Q: How can a small helical binder cover a site where greasy side chains lie among charged ones, which are costly to take out of water? The target is a DUF5615 family PIN-like protein from Truepera sp.

Target sequence: MKFLTDEHIPPALLRGLLRERPKLDIAEVRKAGLVGKPDPLILERAAAEGRILITRDVSTMPDYAYARVKAGLPMPGVFIWRRKASIGEVLASLLLITAVSQEEEWDQQVIYVPLD

Starting minibinder: MTEAEKRHRLLELIIEELGLDVDYRRMTNDDIHEYLRGHKRRMVARQAAYMAAGLTPDEATELEEAAQ

Folding the sequences together gives this model.
């Protein structure tokens, strides 16, 4: 399962994921030269690389993701970190998702994490 | 540790971190996997139902807390 994380995802989340799931392929907006790019360009890069976007930016990103779905454009998935959720809750939810889901299940989906 | 043992420990960790009440000691790795897959599908469906009613998951949580 392949991810792109935005610059607001704490490094501790990535470390926790890779500790338990070392084969996960996680790209970071910060390391990909995408910091400060508009949401549509971030979504286009995620789609071009077949990556599910993980983001804390709940304001505009969901609307841009839905617009891609409505337009019939590729959108491998977007996971939104819920405003009040702890890193532990998000990590547990992502471990569940990665352990029991196929990557394609999230195609065209906007999902909020944790899943409770 | 074998791959099967690593898998079992991961699934146990997930059960414990989510606070799920299941006796995984009496279940195979496949049984635990299918249980967790079912749990995930139910939670996704619950979230989709909130969103179809016009609520974000955060709004739905706030309404449930206010009703208690």
């Amino acid at each position: 399962m392949k991810f792109l994380t935005d610059e607001h995802i704490p490094p501790a989340l990535l470390r926790g994921l890779l500790r338990e799931r070392p084969k996960l392929d996680i790209a970071e907006v910060r390391k990909a030269g995408l910091v400060g790019k508009p949401d549509p360009l971030i979504l286009e890069r995620a789609a071009a690389e077949g990556r599910i976007l993980i983001t804390r930016d709940v304001s505009t990103m969901p609307d841009y993701a839905y617009a891609r779905v409505k337009a019939g454009l590729p959108m491998p998935g977007v996971f939104i970190w819920r405003r009040k959720a702890s890193i532990g809750e998000v990590l547990a939810s992502l471990l569940l998702i990665t352990a029991v889901s196929q990557e394609e299940e999230w195609d065209q989906q906007v999902i909020y994490v944790p899943l409770d | 540790m074998t791959e099967a043992e690593k898998r079992h420990r991961l699934l146990e960790l997930i059960i414990e971190e989510l606070g799920l009440d299941v006796d995984y000691r009496r279940m195979t790795n496949d049984d635990i996997h299918e249980y967790l897959r079912g749990h995930k599908r139910r939670m996704v469906a619950r979230q989709a139902a909130y969103m179809a009613a016009g609520l974000t998951p955060d709004e739905a949580t706030e309404l449930e807390e206010a009703a208690q």

A: It has to match shape and polarity together. All structures and binding effects here are computed predictions, not measurements. Each trial changes the parent sequence, meaning the best binder so far, and the residues it contacts are always the target's.

Q: What happens with Lys40His and Asp58Glu?

A: Binder Lys40 lies against target Leu96, Val100 and Trp106, hydrogen-bonds to Ser101 and pairs with Glu105. Binder Asp58 forms a salt bridge with Arg82 and a hydrogen bond to Arg83's backbone. The predicted effect is negative. His40 keeps the packing, but both positions lose their polar bonds, which may explain the drop.

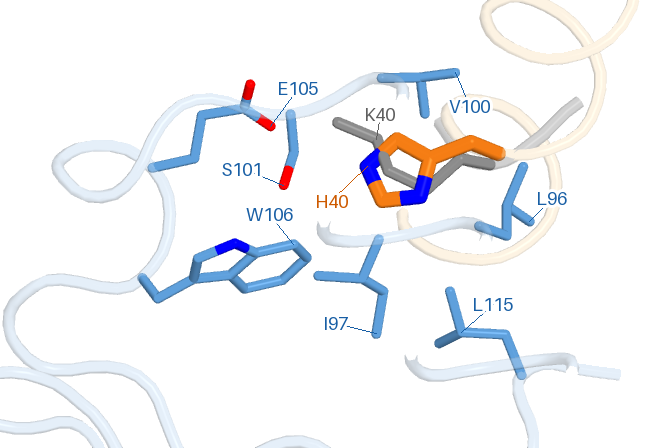
Lys40His near target Leu96, Glu105 and Trp106, with the old side chain gray, the new orange and the target's residues blue. Dashes in these pictures mark polar contacts in a single prediction; the text follows the consensus of the predictions, so the two can differ.

Q: And His39Tyr, in the second helix?

A: His39 only grazes target Leu96. The change is predicted to strengthen binding and is carried forward. Tyrosine rests against Leu96, its larger ring probably covering more of that nonpolar side chain.

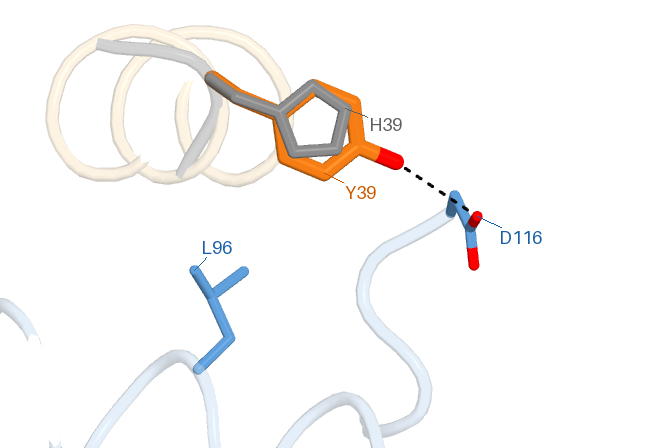
His39Tyr beside target Leu96 and Asp116.

Q: What about Leu18Ala, in the first helix?

A: Leu18 sits against target Ala92 and Leu96. The variant scores far below the parent sequence. Alanine merely brushes Asp116 and seems too short to cover the hydrophobic patch.

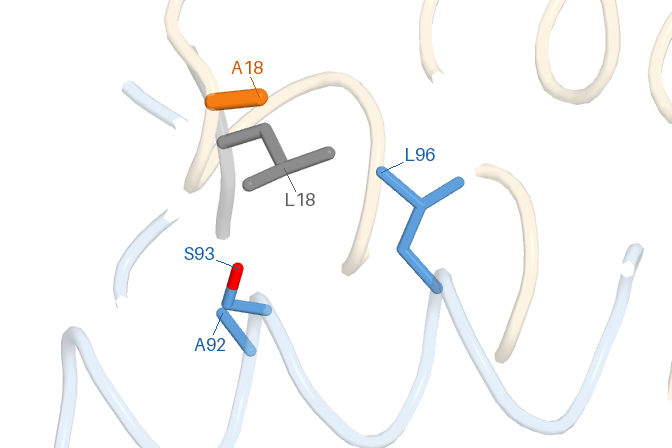
Leu18Ala with target Ala92, Ser93 and Leu96.

Q: And Leu18Pro, replacing that same contact with Ala92 and Leu96?

A: It is expected to reduce affinity. Proline finds no stable contact, and binder Leu10, Leu13 and Ile14 lose or swap partners, suggesting a shifted helix.

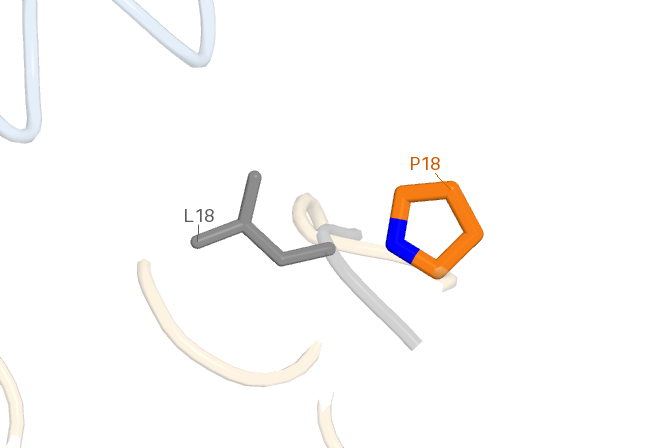
Leu18Pro, with the old binder overlaid on the new pose.

Q: How do Met51His and Thr61Glu fare?

A: Met51 touches target Tyr112, while Thr61, in the third helix, hydrogen-bonds to Arg82. The pair scores above the parent sequence and is kept. His51 contacts Tyr66 instead, and Glu61 forms a salt bridge with Arg82. Charge pairing plausibly helps, but this trial cannot separate the changes.

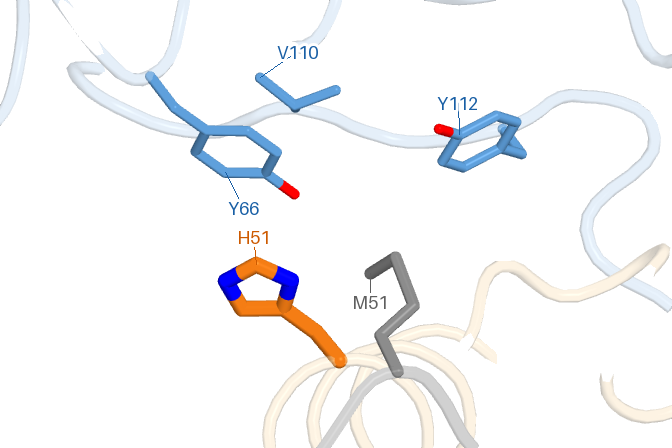
Met51His near target Tyr66 and Tyr112.

Q: What of Leu18Pro with Gln47Met?

A: Leu18 covers target Ala92 and Leu96, and Gln47 leans on Tyr112 and hydrogen-bonds to its backbone. This is a far poorer predicted binder. Its placement is too uncertain to assign contacts, though methionine's side chain could not replace that hydrogen bond.

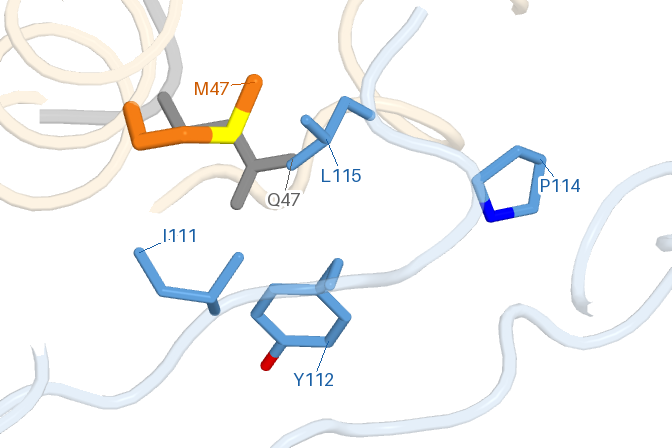
Gln47Met overlaid on the earlier pose, near target Ile111 and Tyr112.

Q: And the reversal Tyr39His?

A: Tyr39 rests on target Leu96. Reverting is predicted to weaken binding. Histidine again hardly reaches the leucine, supporting the idea that coverage matters there.

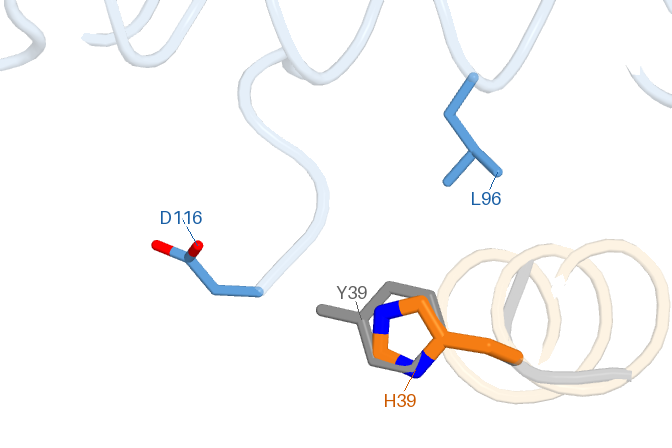
Tyr39His beside target Leu96 and Asp116.

Q: What if Tyr39His comes with Asp58Glu?

A: Tyr39 covers target Leu96, and Asp58 holds Arg82 and Arg83's backbone. The predicted effect is strongly negative. Both replacements only skim their partners. Since Tyr39His alone costs less, glutamate probably adds harm, with the same charge but an unsuitable length.

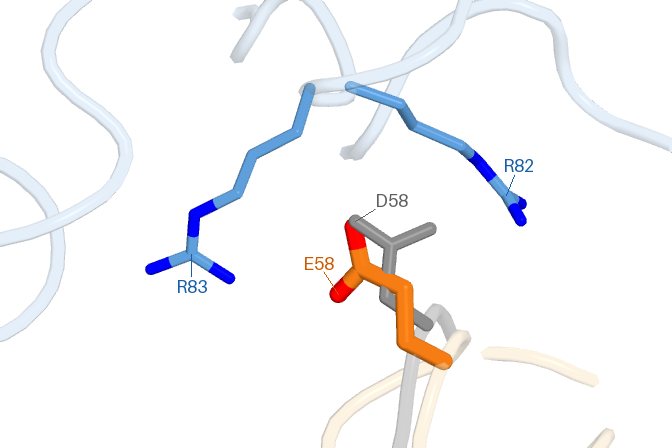
Asp58Glu with target Arg82 and Arg83.

Q: How about Glu16Arg and Lys40Met?

A: Glu16 has no stable target contact, while Lys40 lies among nonpolar residues and bonds to Ser101 and Glu105. The pair is expected to enhance affinity and joins the parent sequence. Met40 nestles among Leu96, Ile97, Val100, Ser101, Trp106 and Leu115, and binder Arg37 takes over the Glu105 salt bridge. A flexible, uncharged chain likely suits this pocket. Arg16 gains no stable contact, though its charge could contribute.

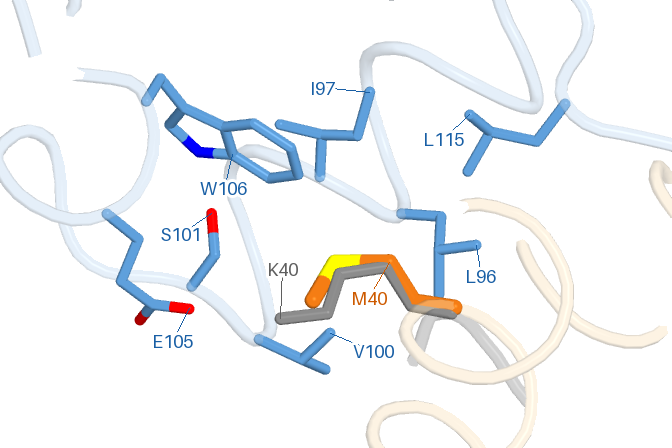
Lys40Met among target Leu96, Ile97, Val100, Trp106 and Leu115.

Q: What do Leu18Phe and Val44Ile do?

A: Leu18 meets target Ala92 and Leu96, and binder Val44 meets Trp106. The variant scores below the parent sequence. Phe18 adds Ser93 and Leu115, and Ile44 adds Ile111, so their contacts do not explain the decline. The bulk may displace the binder, whose Asp58 loses its bond to Arg83.

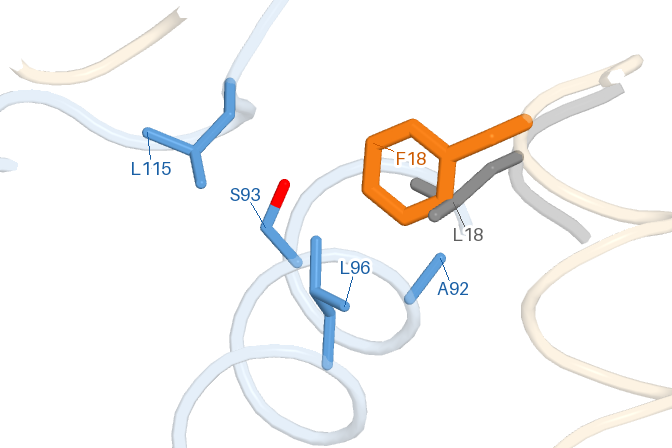
Leu18Phe near target Ala92, Ser93, Leu96 and Leu115.

Q: And Arg7Tyr with Leu36Asp?

A: Arg7 hydrogen-bonds to target Ala99's backbone, and Leu36 touches Leu96. Binding is predicted to weaken greatly. Tyr7 has no lasting partner, and several first-helix contacts disappear. Asp36 remains against Leu96, where burying a charge is probably costly, though either change could be responsible.

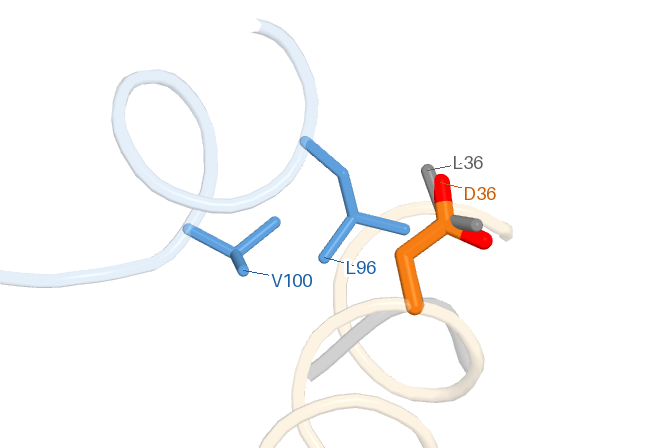
Leu36Asp beside target Leu96 and Val100.

Q: What about Arg7Met with Asp58Glu?

A: The original residues bond to the target backbone at Ala99 and Arg83 respectively, and Asp58 also pairs with Arg82. The result is a poorer predicted binder. Met7 disengages, and Glu58 only brushes Val58, Arg82 and Arg83, again pointing to lost polar bonds.

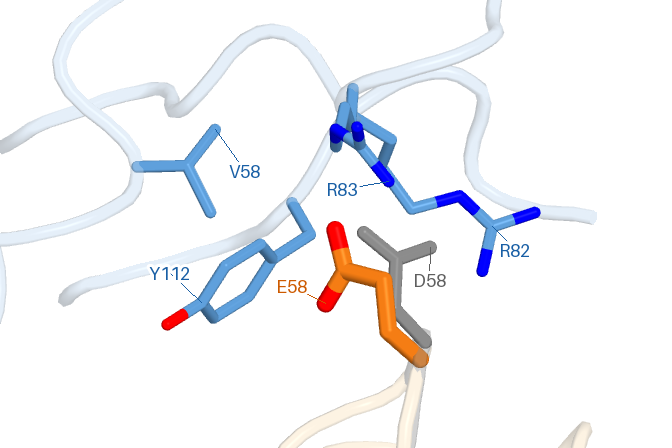
Asp58Glu near target Val58, Arg82 and Arg83.

Q: How do His51Phe and Pro57Gln compare?

A: His51 touches target Tyr66, and Pro57 lies against Arg82 and Tyr112. The changes are expected to reduce affinity. Both new residues settle on Tyr112, while binder Asp58 loses its salt bridge and hydrogen bond, a possible cause.

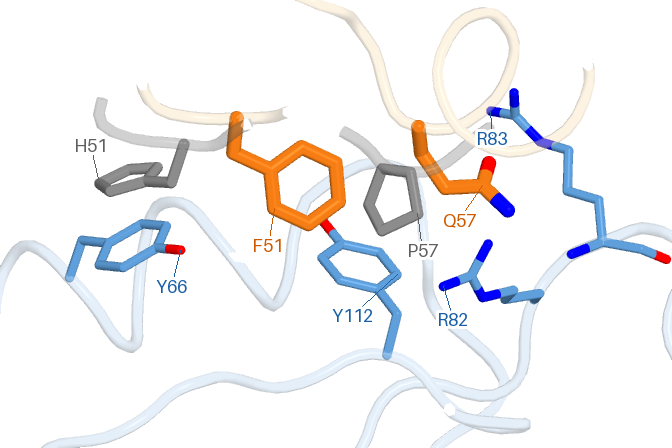
Pro57Gln and His51Phe with target Tyr66, Arg82, Arg83 and Tyr112.

Q: And Gln47Val by itself?

A: Gln47 both contacts target Tyr112 and bonds to its backbone. The variant scores far below the parent sequence. Valine keeps the packing, but its side chain cannot hydrogen-bond, suggesting that this bond anchors the binder. Binder Asp58 also loses its bond to Arg83.

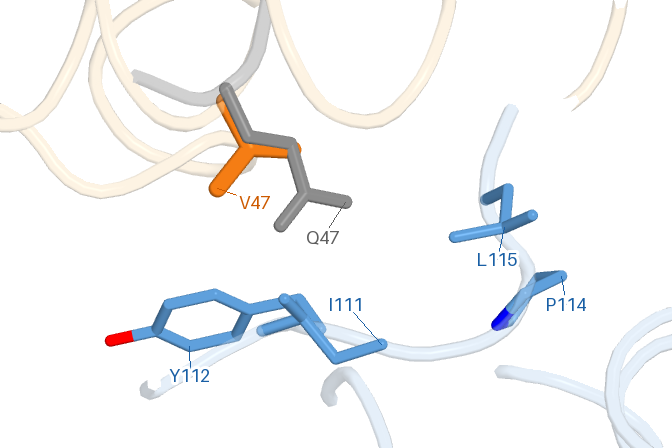
Gln47Val near target Ile111, Tyr112 and Pro114.

Q: What follows from Leu10Val and Pro57Ala?

A: Leu10 rests on target Arg21, and Pro57 on Arg82 and Tyr112. The predicted effect is negative. Val10 scarcely reaches Glu20 and Arg21, Ala57 keeps only Tyr112, and binder Asp58 moves its salt bridge to Arg83. The smaller residues probably loosen the fit.

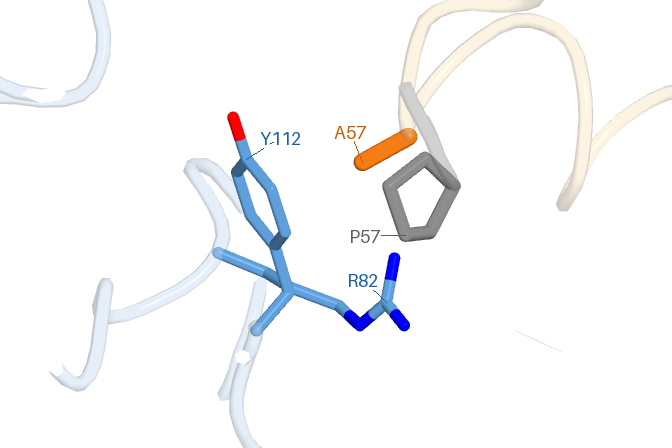
Pro57Ala beside target Arg82 and Tyr112.

Q: And His33Glu?

A: His33 lies against target Val100. Predicted binding is essentially unchanged, so the parent sequence stays. Glu33 makes only glancing contact with Val100, and binder Arg41 replaces Arg37 in pairing with Glu105. The histidine's packing appears dispensable.

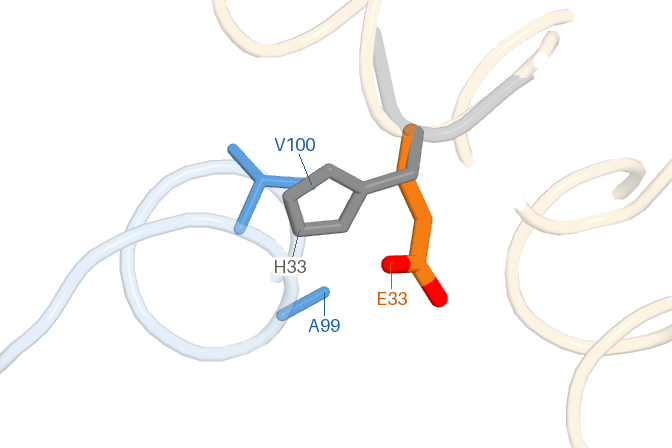
His33Glu near target Ala99 and Val100.

Q: What about Met40Leu with His51Met?

A: Met40 fills the pocket around target Trp106, and His51 touches Tyr66. The pair is predicted to weaken binding. Leu40 loses Ile97, Ser101 and Leu115, while Met51 returns to Tyr112. Branched leucine may reach less deeply, although its effect is not isolated.

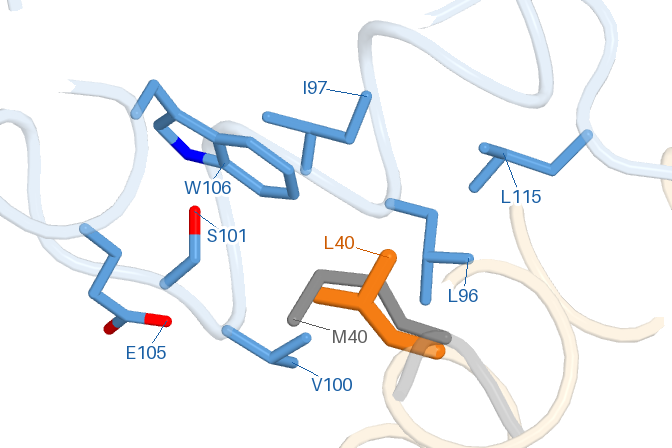
Met40Leu among target Leu96, Ile97, Trp106 and Leu115.

Q: Which design is best overall?

A: The one carrying Glu16Arg, His39Tyr, Lys40Met, Met51His and Thr61Glu. It is a far better predicted binder than the start, with a confidently modelled interface.

Its sequence: MTEAEKRHRLLELIIRELGLDVDYRRMTNDDIHEYLRGYMRRMVARQAAYHAAGLTPDEAEELEEAAQ

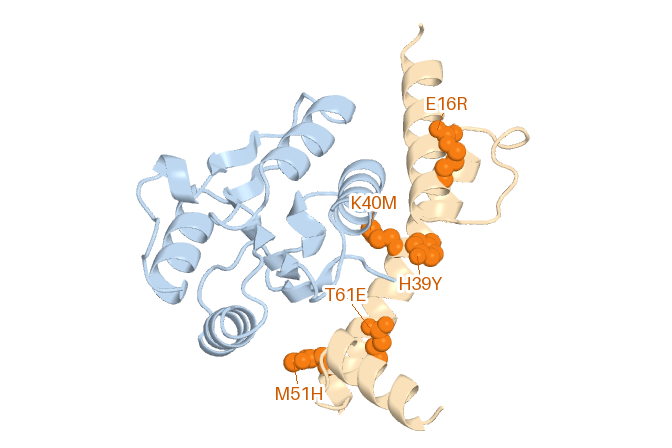
The final complex, with the target pale blue, the binder pale orange and the changed side chains as orange spheres.

Q: So what does this target want from a binder?

A: The predictions favor nonpolar cover around target Leu96 and Trp106: leucine at binder position 18, tyrosine at 39 and, judging from paired changes, leucine at 36 and methionine at 40. Beside that patch, they favor precisely placed polar groups, with binder Gln47 bonding to Tyr112's backbone and binder Asp58, perhaps aided by Glu61, pairing with Arg82. Keeping binder Arg7, Leu10, His51 and Pro57 has less direct support.

They disfavor alanine or proline at 18, histidine at 39, valine at 47 and glutamate at 58, and probably a charge at 36. Added bulk at 18 and 44 together also lowers predicted binding, so fit appears to matter more than extra contact.